Editing a nanobody against a GntR family regulator

The starting design is a nanobody that rests mainly on the helices of its target, a GntR family transcriptional regulator from Gammaproteobacteria. Every structure and binding effect described here is calculated, with none measured at the bench.

Target sequence: MTNLTITQIEEKLCAIIADVKRIASNDVSLNANDDFINKYHLTSMDAVSLSVRISEDFGFGFGQEAEDIDGLASFGSLTQLIQKRVA

Starting nanobody: EVQLVESGGGLVQAGGSLRLSCVASGIDVETRILAWYRQPPGNERDWVATIFLIYIAYADSVKGRFTVSRDNAKNTLYLQMNSLEPEDTATYYCWDKKSSIWGQGTLVTVSS

Folding the sequences together gives this model.
Amino acid sequence: MTNLTITQIEEKLCAIIADVKRIASNDVSLNANDDFINKYHLTSMDAVSLSVRISEDFGFGFGQEAEDIDGLASFGSLTQLIQKRVA
Amino acid sequence: EVQLVESGGGLVQAGGSLRLSCVASGIDVETRILAWYRQPPGNERDWVATIFLIYIAYADSVKGRFTVSRDNAKNTLYLQMNSLEPEDTATYYCWDKKSSIWGQGTLVTVSS
């Protein structure tokens, strides 16, 4: 099993969000409690891209389980969900 | 101020269909994690479905029978309930996760 650290997951997520929004990775600044969907104004089309990128980069199908949706509430909850799913 | 108002409940025969509405104000249904819950008489509230952006998930007990949708122009969340069973009898609530606000509920009674 490949175990990613929280920090590694956070870095990958920030890169994904930056790519989805077409902004520089250094321009993404997120803390655990941040509502990144609203902070960076992700639309439904951005959510499609986000799902594809999370699924590809972390190796599981994202967006089909209730806990996946609950994880989208904040940056921290999404990080924790991904850590759980890749463990 | 977040407000959620459910409607569309009523009495329906088993096997029938019903569509519930939840009109939201103070939030945009397009960008919120919203859920349907139900509370059978004398029981706790049970999760039914969650919707957020393009993501939709259902409780196993309702998969294939219930469909969540929304109309962003009317700021309204819907629950289409098909193949209703007496066990679906409950007060149905919509819920906004971020604010933790519930609607007042709408009663659905399914007769055998």
């Amino acid at each position: 099993m490949t175990n990613l650290t929280i920090t590694q997951i956070e870095e990958k997520l920030c890169a994904i969000i930056a790519d989805v929004k077409r902004i520089a990775s250094n321009d993404v600044s997120l803390n655990a409690n941040d509502d990144f969907i609203n902070k960076y104004h992700l639309t439904s089309m951005d959510a499609v891209s986000l799902s594809v990128r999370i699924s590809e980069d972390f190796g599981f199908g994202f967006g089909q389980e209730a806990e996946d949706i609950d994880g989208l509430a904040s940056f921290g909850s999404l990080t924790q969900l991904i850590q759980k799913r890749v463990a | 101020e977040v407000q959620l108002v459910e409607s569309g409940g009523g009495l329906v025969q088993a096997g029938g269909s019903l569509r519930l509405s939840c009109v939201a104000s103070g939030i945009d249904v397009e960008t919120r994690i919203l859920a349907w819950y139900r509370q059978p008489p004398g029981n706790e509230r049970d999760w039914v479905a969650t919707i957020f952006l393009i993501y939709i998930a259902y409780a196993d007990s309702v998969k294939g029978r219930f469909t969540v949708s929304r109309d962003n122009a009317k700021n309204t969340l819907y629950l289409q309930m098909n193949s209703l069973e007496p066990e679906d009898t409950a007060t149905y609530y919509c819920w906004d996760k971020k604010s933790s606000i519930w609607g007042q509920g709408t009663l659905v009674t399914v007769s055998s």

Numbering runs sequentially along each chain, without an antibody scheme. CDR2 supplies most of the interface. Its Y55 lies among the target's A47, S51, F62, G63, I69 and L72, while its F52, L53 and I54 cover a stretch that includes the target's I37, S44 and V48. From CDR3, K98 forms a salt bridge with the target's D35.

Each variant edits the nanobody and is compared with the working design, the best one so far.

What does I33L+I56L do? I33 in CDR1 rests against the target's A73, and I56 only grazes its I69. Prediction: the variant ranks lower, with no reliable binding mode. Leucine branches differently from isoleucine, so shape may matter at either site.

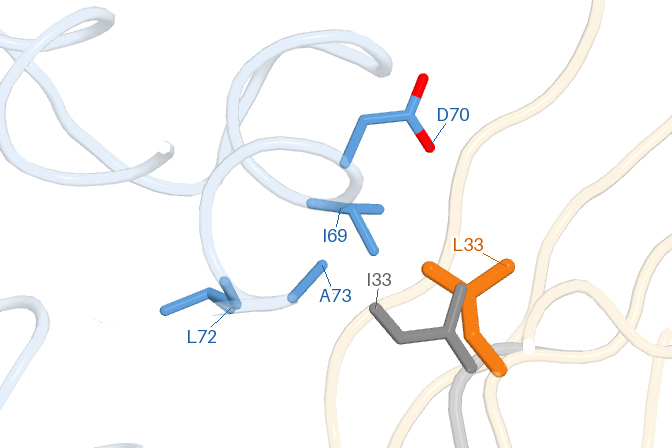
I33L near the target's I69, D70, L72 and A73, with the old side chain gray, the new one orange and target residues blue. These views use one predicted model apiece and draw its polar contacts as dashes; the discussion ignores those that don't recur across predictions.

How does T50Q+Y55F fare? T50 touches the target's I69, and Y55 hydrogen-bonds to its S51 and A47 backbone. Prediction: the pair is beneficial and becomes the working design. Q50 keeps I69 and adds hydrogen bonds to the target's D70 and A66 backbone, while the nanobody's K97 gains a salt bridge to D70. F55 gives up its hydrogen bonds but keeps its packing. The new polar links may explain the gain, though the edits arrive together.

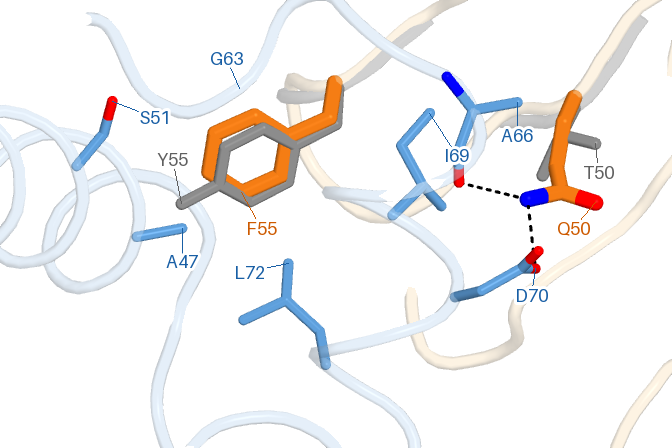
T50Q+Y55F among the target's A47, S51, A66, I69 and D70.

What about L53V+I54M? L53 sits against the target's I37 and A47, and I54 against its V48. Prediction: this is strongly deleterious, and the complex cannot be modelled with confidence. Valine may be too short or methionine too flexible for this patch.

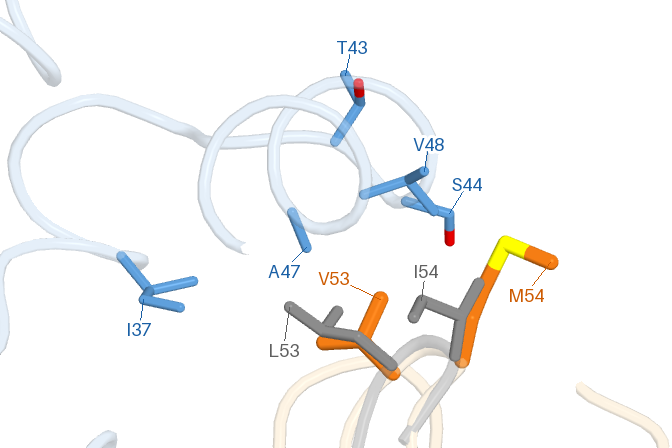
L53V+I54M beside the target's I37, S44, A47 and V48.

How does I54R compare? It replaces the isoleucine touching the target's V48 with a long, charged side chain. Prediction: it ranks far lower, and no dependable placement emerges. A largely nonpolar surface probably offers the charge little compensation for lost water.

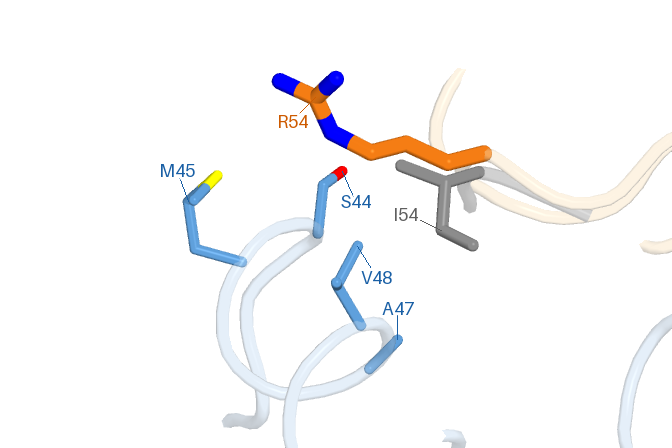
I54R beside the target's S44, M45, A47 and V48.

What happens with F55R? F55 fills the pocket lined by the target's A47, S51, F62, G63, I69 and L72. Prediction: the edit is highly deleterious, leaving the binding mode uncertain. Trading a ring for a charge in a mostly hydrophobic pocket is the likely cost.

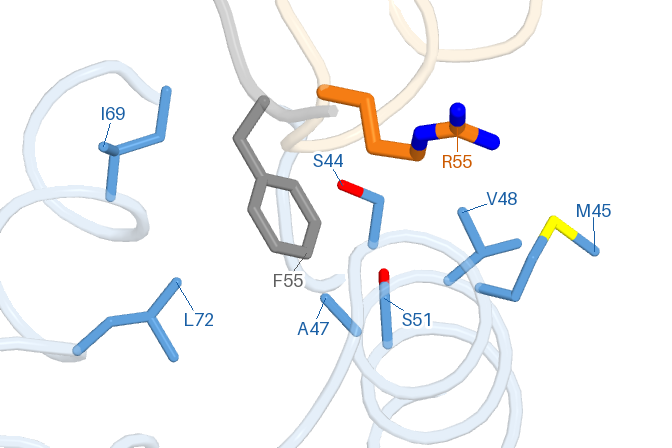
F55R with the target's A47, V48, S51, I69 and L72.

Where does Q50F land? Q50 touches the target's I69 and hydrogen-bonds to its D70 and A66 backbone. Prediction: it ranks much lower, without a trustworthy complex. Phenylalanine can make neither bond, and its rigid ring may fit poorly beside an acid.

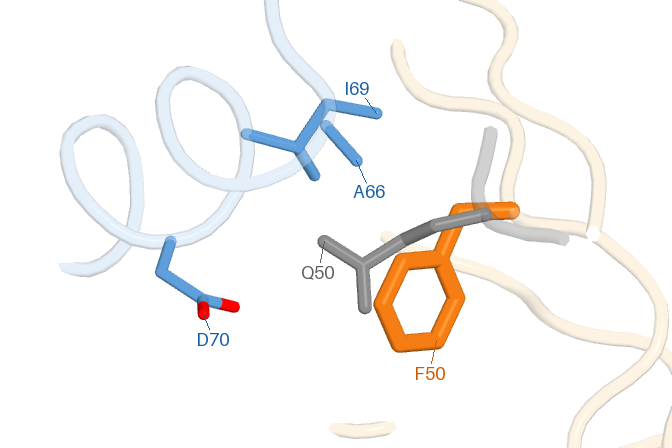
Q50F next to the target's A66, I69 and D70.

What does L53V+K97R bring? L53 contacts the target's I37 and A47, and K97 pairs with its D70. Prediction: the variant is strongly deleterious and has no clear binding mode. Arginine keeps the charge, and L53V has now appeared in two poor variants, which casts suspicion on valine without isolating it.

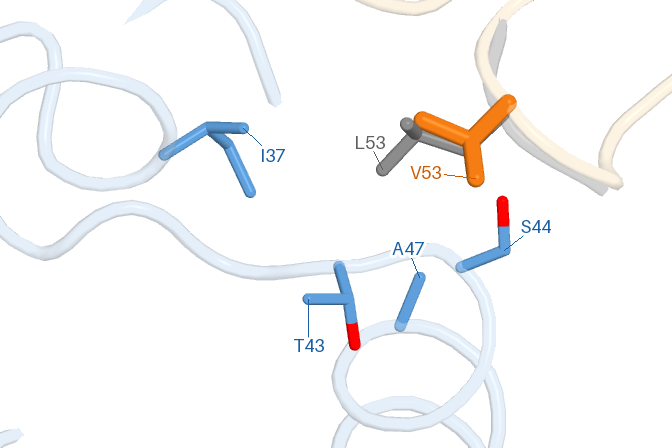
L53V near the target's I37, T43, S44 and A47.

And L53I+A57V? L53 meets the target's I37 and A47, while A57 lies against its E65 and A66. Prediction: the pair ranks lower, and its position on the target is uncertain. Valine might crowd the space alanine occupies, but either edit could be responsible.

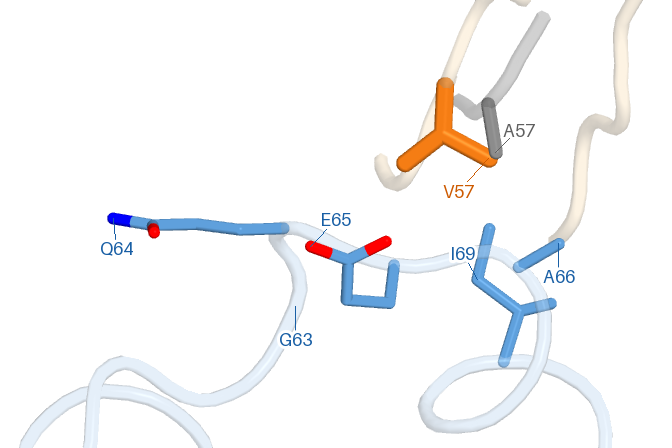
A57V beside the target's Q64, E65, A66 and I69.

How does L53Y+K98N do? L53 leans on the target's I37 and A47, whereas K98 now only brushes its D35. Prediction: the effect is strongly deleterious, with no convincing complex. Tyrosine may be too bulky, and losing a positive charge near D35 could also hurt.

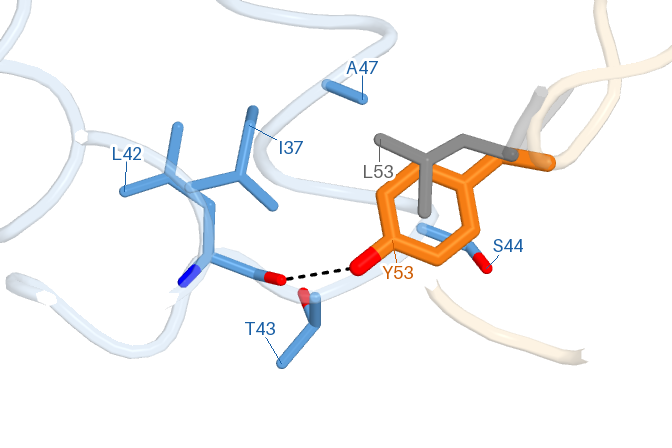
L53Y among the target's I37, L42, S44 and A47.

What comes of F52M+I54W? F52 contacts the target's I37 and L72, and I54 its V48. Prediction: this variant ranks far lower and cannot be placed reliably. Both new residues are hydrophobic, so shape, perhaps the bulk of tryptophan, is a plausible cause.

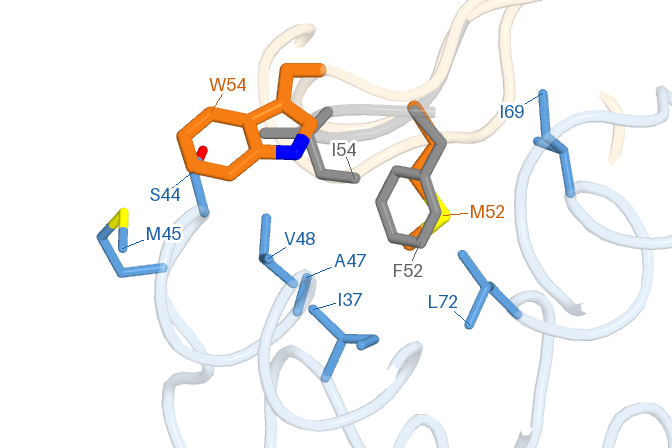
F52M+I54W with the target's I37, A47, V48 and L72.

What is the effect of V29A+F55W? V29 makes no lasting contact with the target, while F55 occupies the pocket around its A47, F62 and L72. Prediction: the pair is strongly beneficial and becomes the working design. W55 reaches the target's L50 and hydrogen-bonds to its S51. Nearby, the nanobody's I54 gains the target's A47, and L53 loses I37. A larger ring with an NH donor probably suits the pocket, though A29, still making no steady contact, could help indirectly.

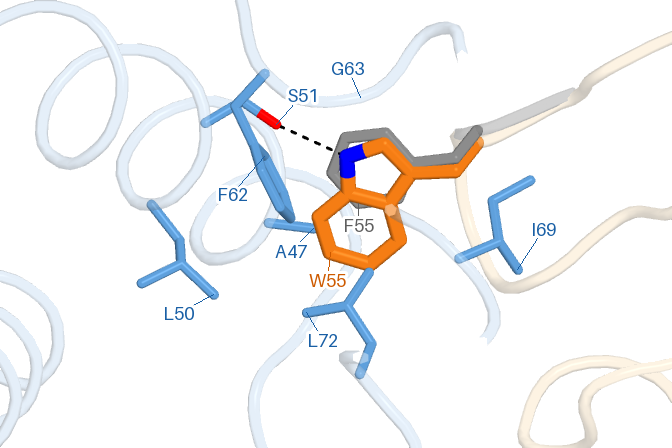
F55W among the target's A47, L50, S51, F62, I69 and L72.

What does Q50T, a return to the starting residue, do? Q50 bonds to the target's D70 and A66 backbone and touches its I69. Prediction: the reversal is deleterious. T50 keeps only I69, apparently too short to reach the polar partners. This single edit supports a real contribution from glutamine.

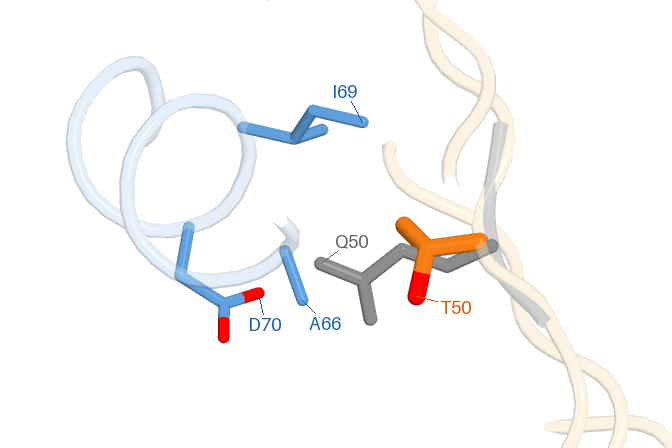
Q50T next to the target's A66, I69 and D70.

How does I33F rank? In the working design, I33 touches the target's I69 and A73. Prediction: it ranks far lower. F33 holds I69 but loses A73. The nanobody's K97 also loses its salt bridge to D70, and Q50 and A57 shed contacts, suggesting that the ring pushes its neighbors out of position.

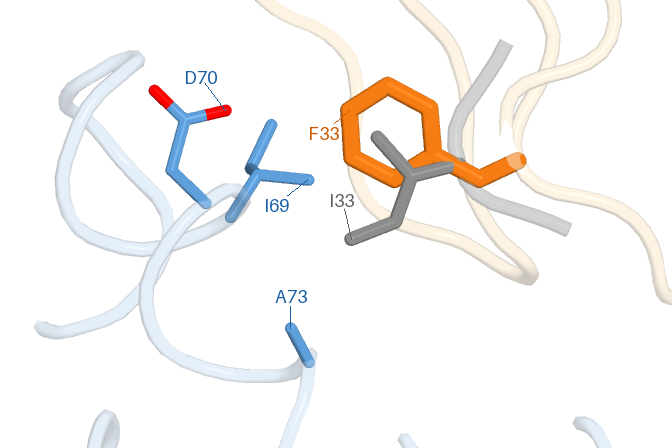
I33F near the target's I69, D70 and A73.

What about I33R+A57Y? I33 rests on the target's I69 and A73, and A57 on its E65 and A66. Prediction: the combination is highly deleterious. R33 forms a salt bridge with the target's D70, Y57 bonds to its G63 backbone, and the nanobody's E30 reaches its T43 and S44. However, framework residue W47 and Q50 both lose the target's A66, and Q50 loses I69. The new bonds seem to come at the price of a shifted fit.

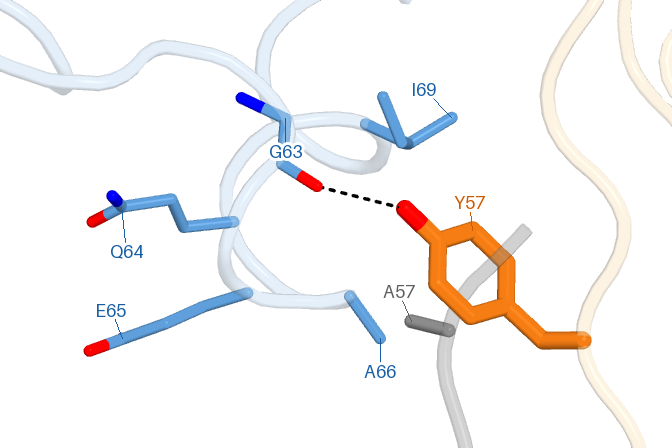
A57Y beside the target's G63, E65, A66 and I69.

What happens with Q50R? Q50 spans the target's A66, I69 and D70, hydrogen-bonding at both ends. Prediction: the edit is about neutral, so Q50 stays. R50 touches the same residues and forms a salt bridge with D70, but the backbone bond and the K97 bridge disappear. One charge pair seems simply to replace another.

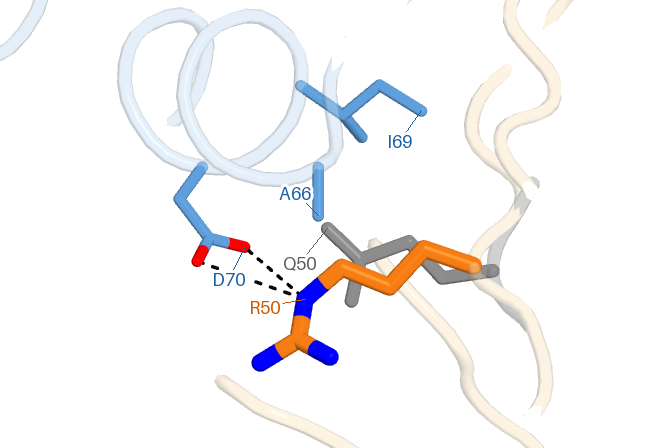
Q50R next to the target's A66, I69 and D70.

How does L53I fare alone? L53 currently contacts the target's A47. Prediction: it ranks about level and is not kept. I53 touches the target's I37 instead, a roughly even trade. That points toward A57V as the problem in L53I+A57V, although the working design has since changed.

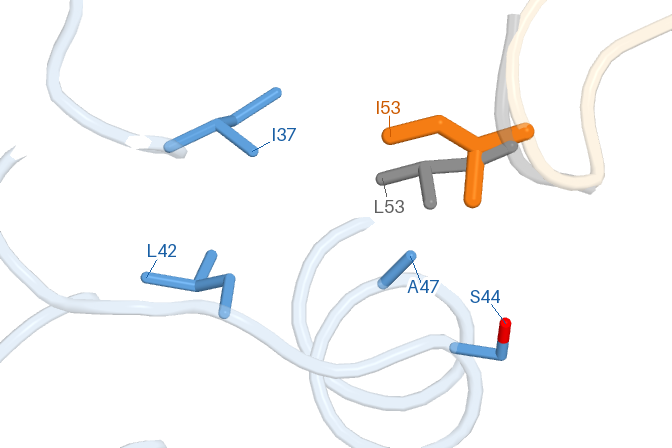
L53I among the target's I37, L42, S44 and A47.

What does F52L do? F52 lies against the target's I37 and L72. Prediction: the edit is beneficial and joins the working design. L52 keeps both contacts, and the nanobody's T31 and L53 now reach I37, although I54 loses the target's V48. The smaller side chain may let its neighbors settle closer.

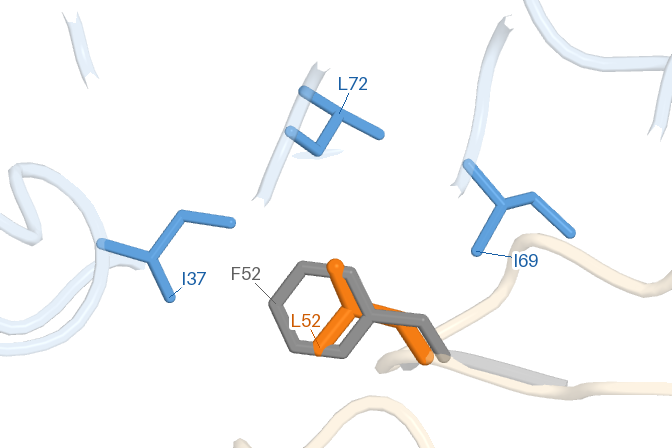
F52L with the target's I37, I69 and L72.

Where does I54L+I56W land? I54 touches the target's S44 and A47, while I56 skims its Q64 and I69. Prediction: the pair ranks much lower. L54 keeps only S44, W56 remains in faint contact, and the nanobody's L53 picks up the target's T43 and S44. These modest changes do not explain so large a drop.

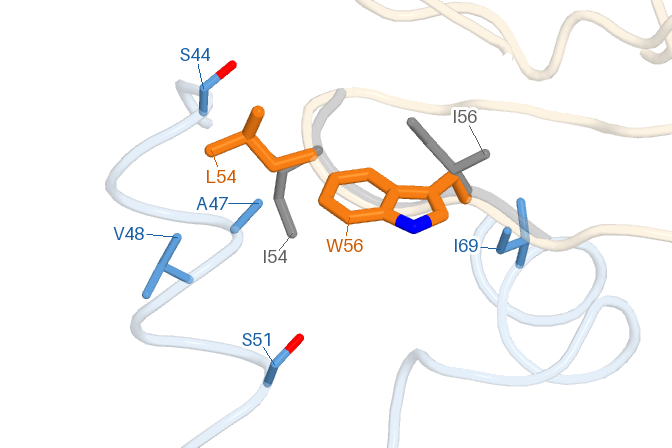
I54L+I56W near the target's S44, A47, V48 and I69.

How does Q50F+W55M compare? Q50 bonds to the target's A66 backbone and D70, and W55 fills the pocket while bonding to its S51. Prediction: this is strongly deleterious, and no reliable complex is found. Q50F has already done badly alone, so the cost of methionine cannot be separated out.

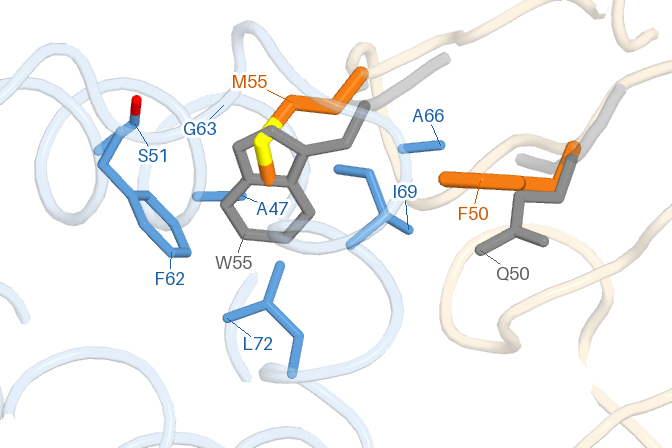
Q50F+W55M among the target's A47, S51, F62, A66, I69 and D70.

The best design overall carries V29A+T50Q+F52L+Y55W. It ranks far higher than the start, and its interface is predicted with confidence.

Final nanobody: EVQLVESGGGLVQAGGSLRLSCVASGIDAETRILAWYRQPPGNERDWVAQILLIWIAYADSVKGRFTVSRDNAKNTLYLQMNSLEPEDTATYYCWDKKSSIWGQGTLVTVSS

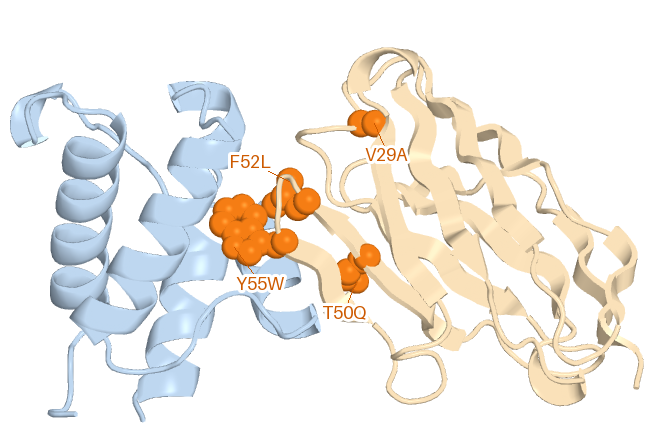
The whole final complex, with the target pale blue, the nanobody pale orange and side chains that differ from the start as orange spheres.

The predictions favor a large aromatic at nanobody position 55, with tryptophan in the best design filling the pocket of the target's A47, L50, F62, G63, I69 and L72 and bonding to its S51. Position 50 does best with a long polar side chain, glutamine or arginine, that reaches the target's D70. In the final model, the nanobody's K97 and K98 pair with the target's D70 and D35, and its T31 bonds to the target's N38.

Around that core, the predictions favor medium aliphatic residues on the nanobody: leucine at 52, leucine or isoleucine at 53, and isoleucine at 33 and 54. They disfavor arginine at 54 or 55, phenylalanine at 33 or 50, and threonine at 50. Shortening residue 53 or enlarging 56 or 57 also looks risky, though the evidence comes only from paired edits.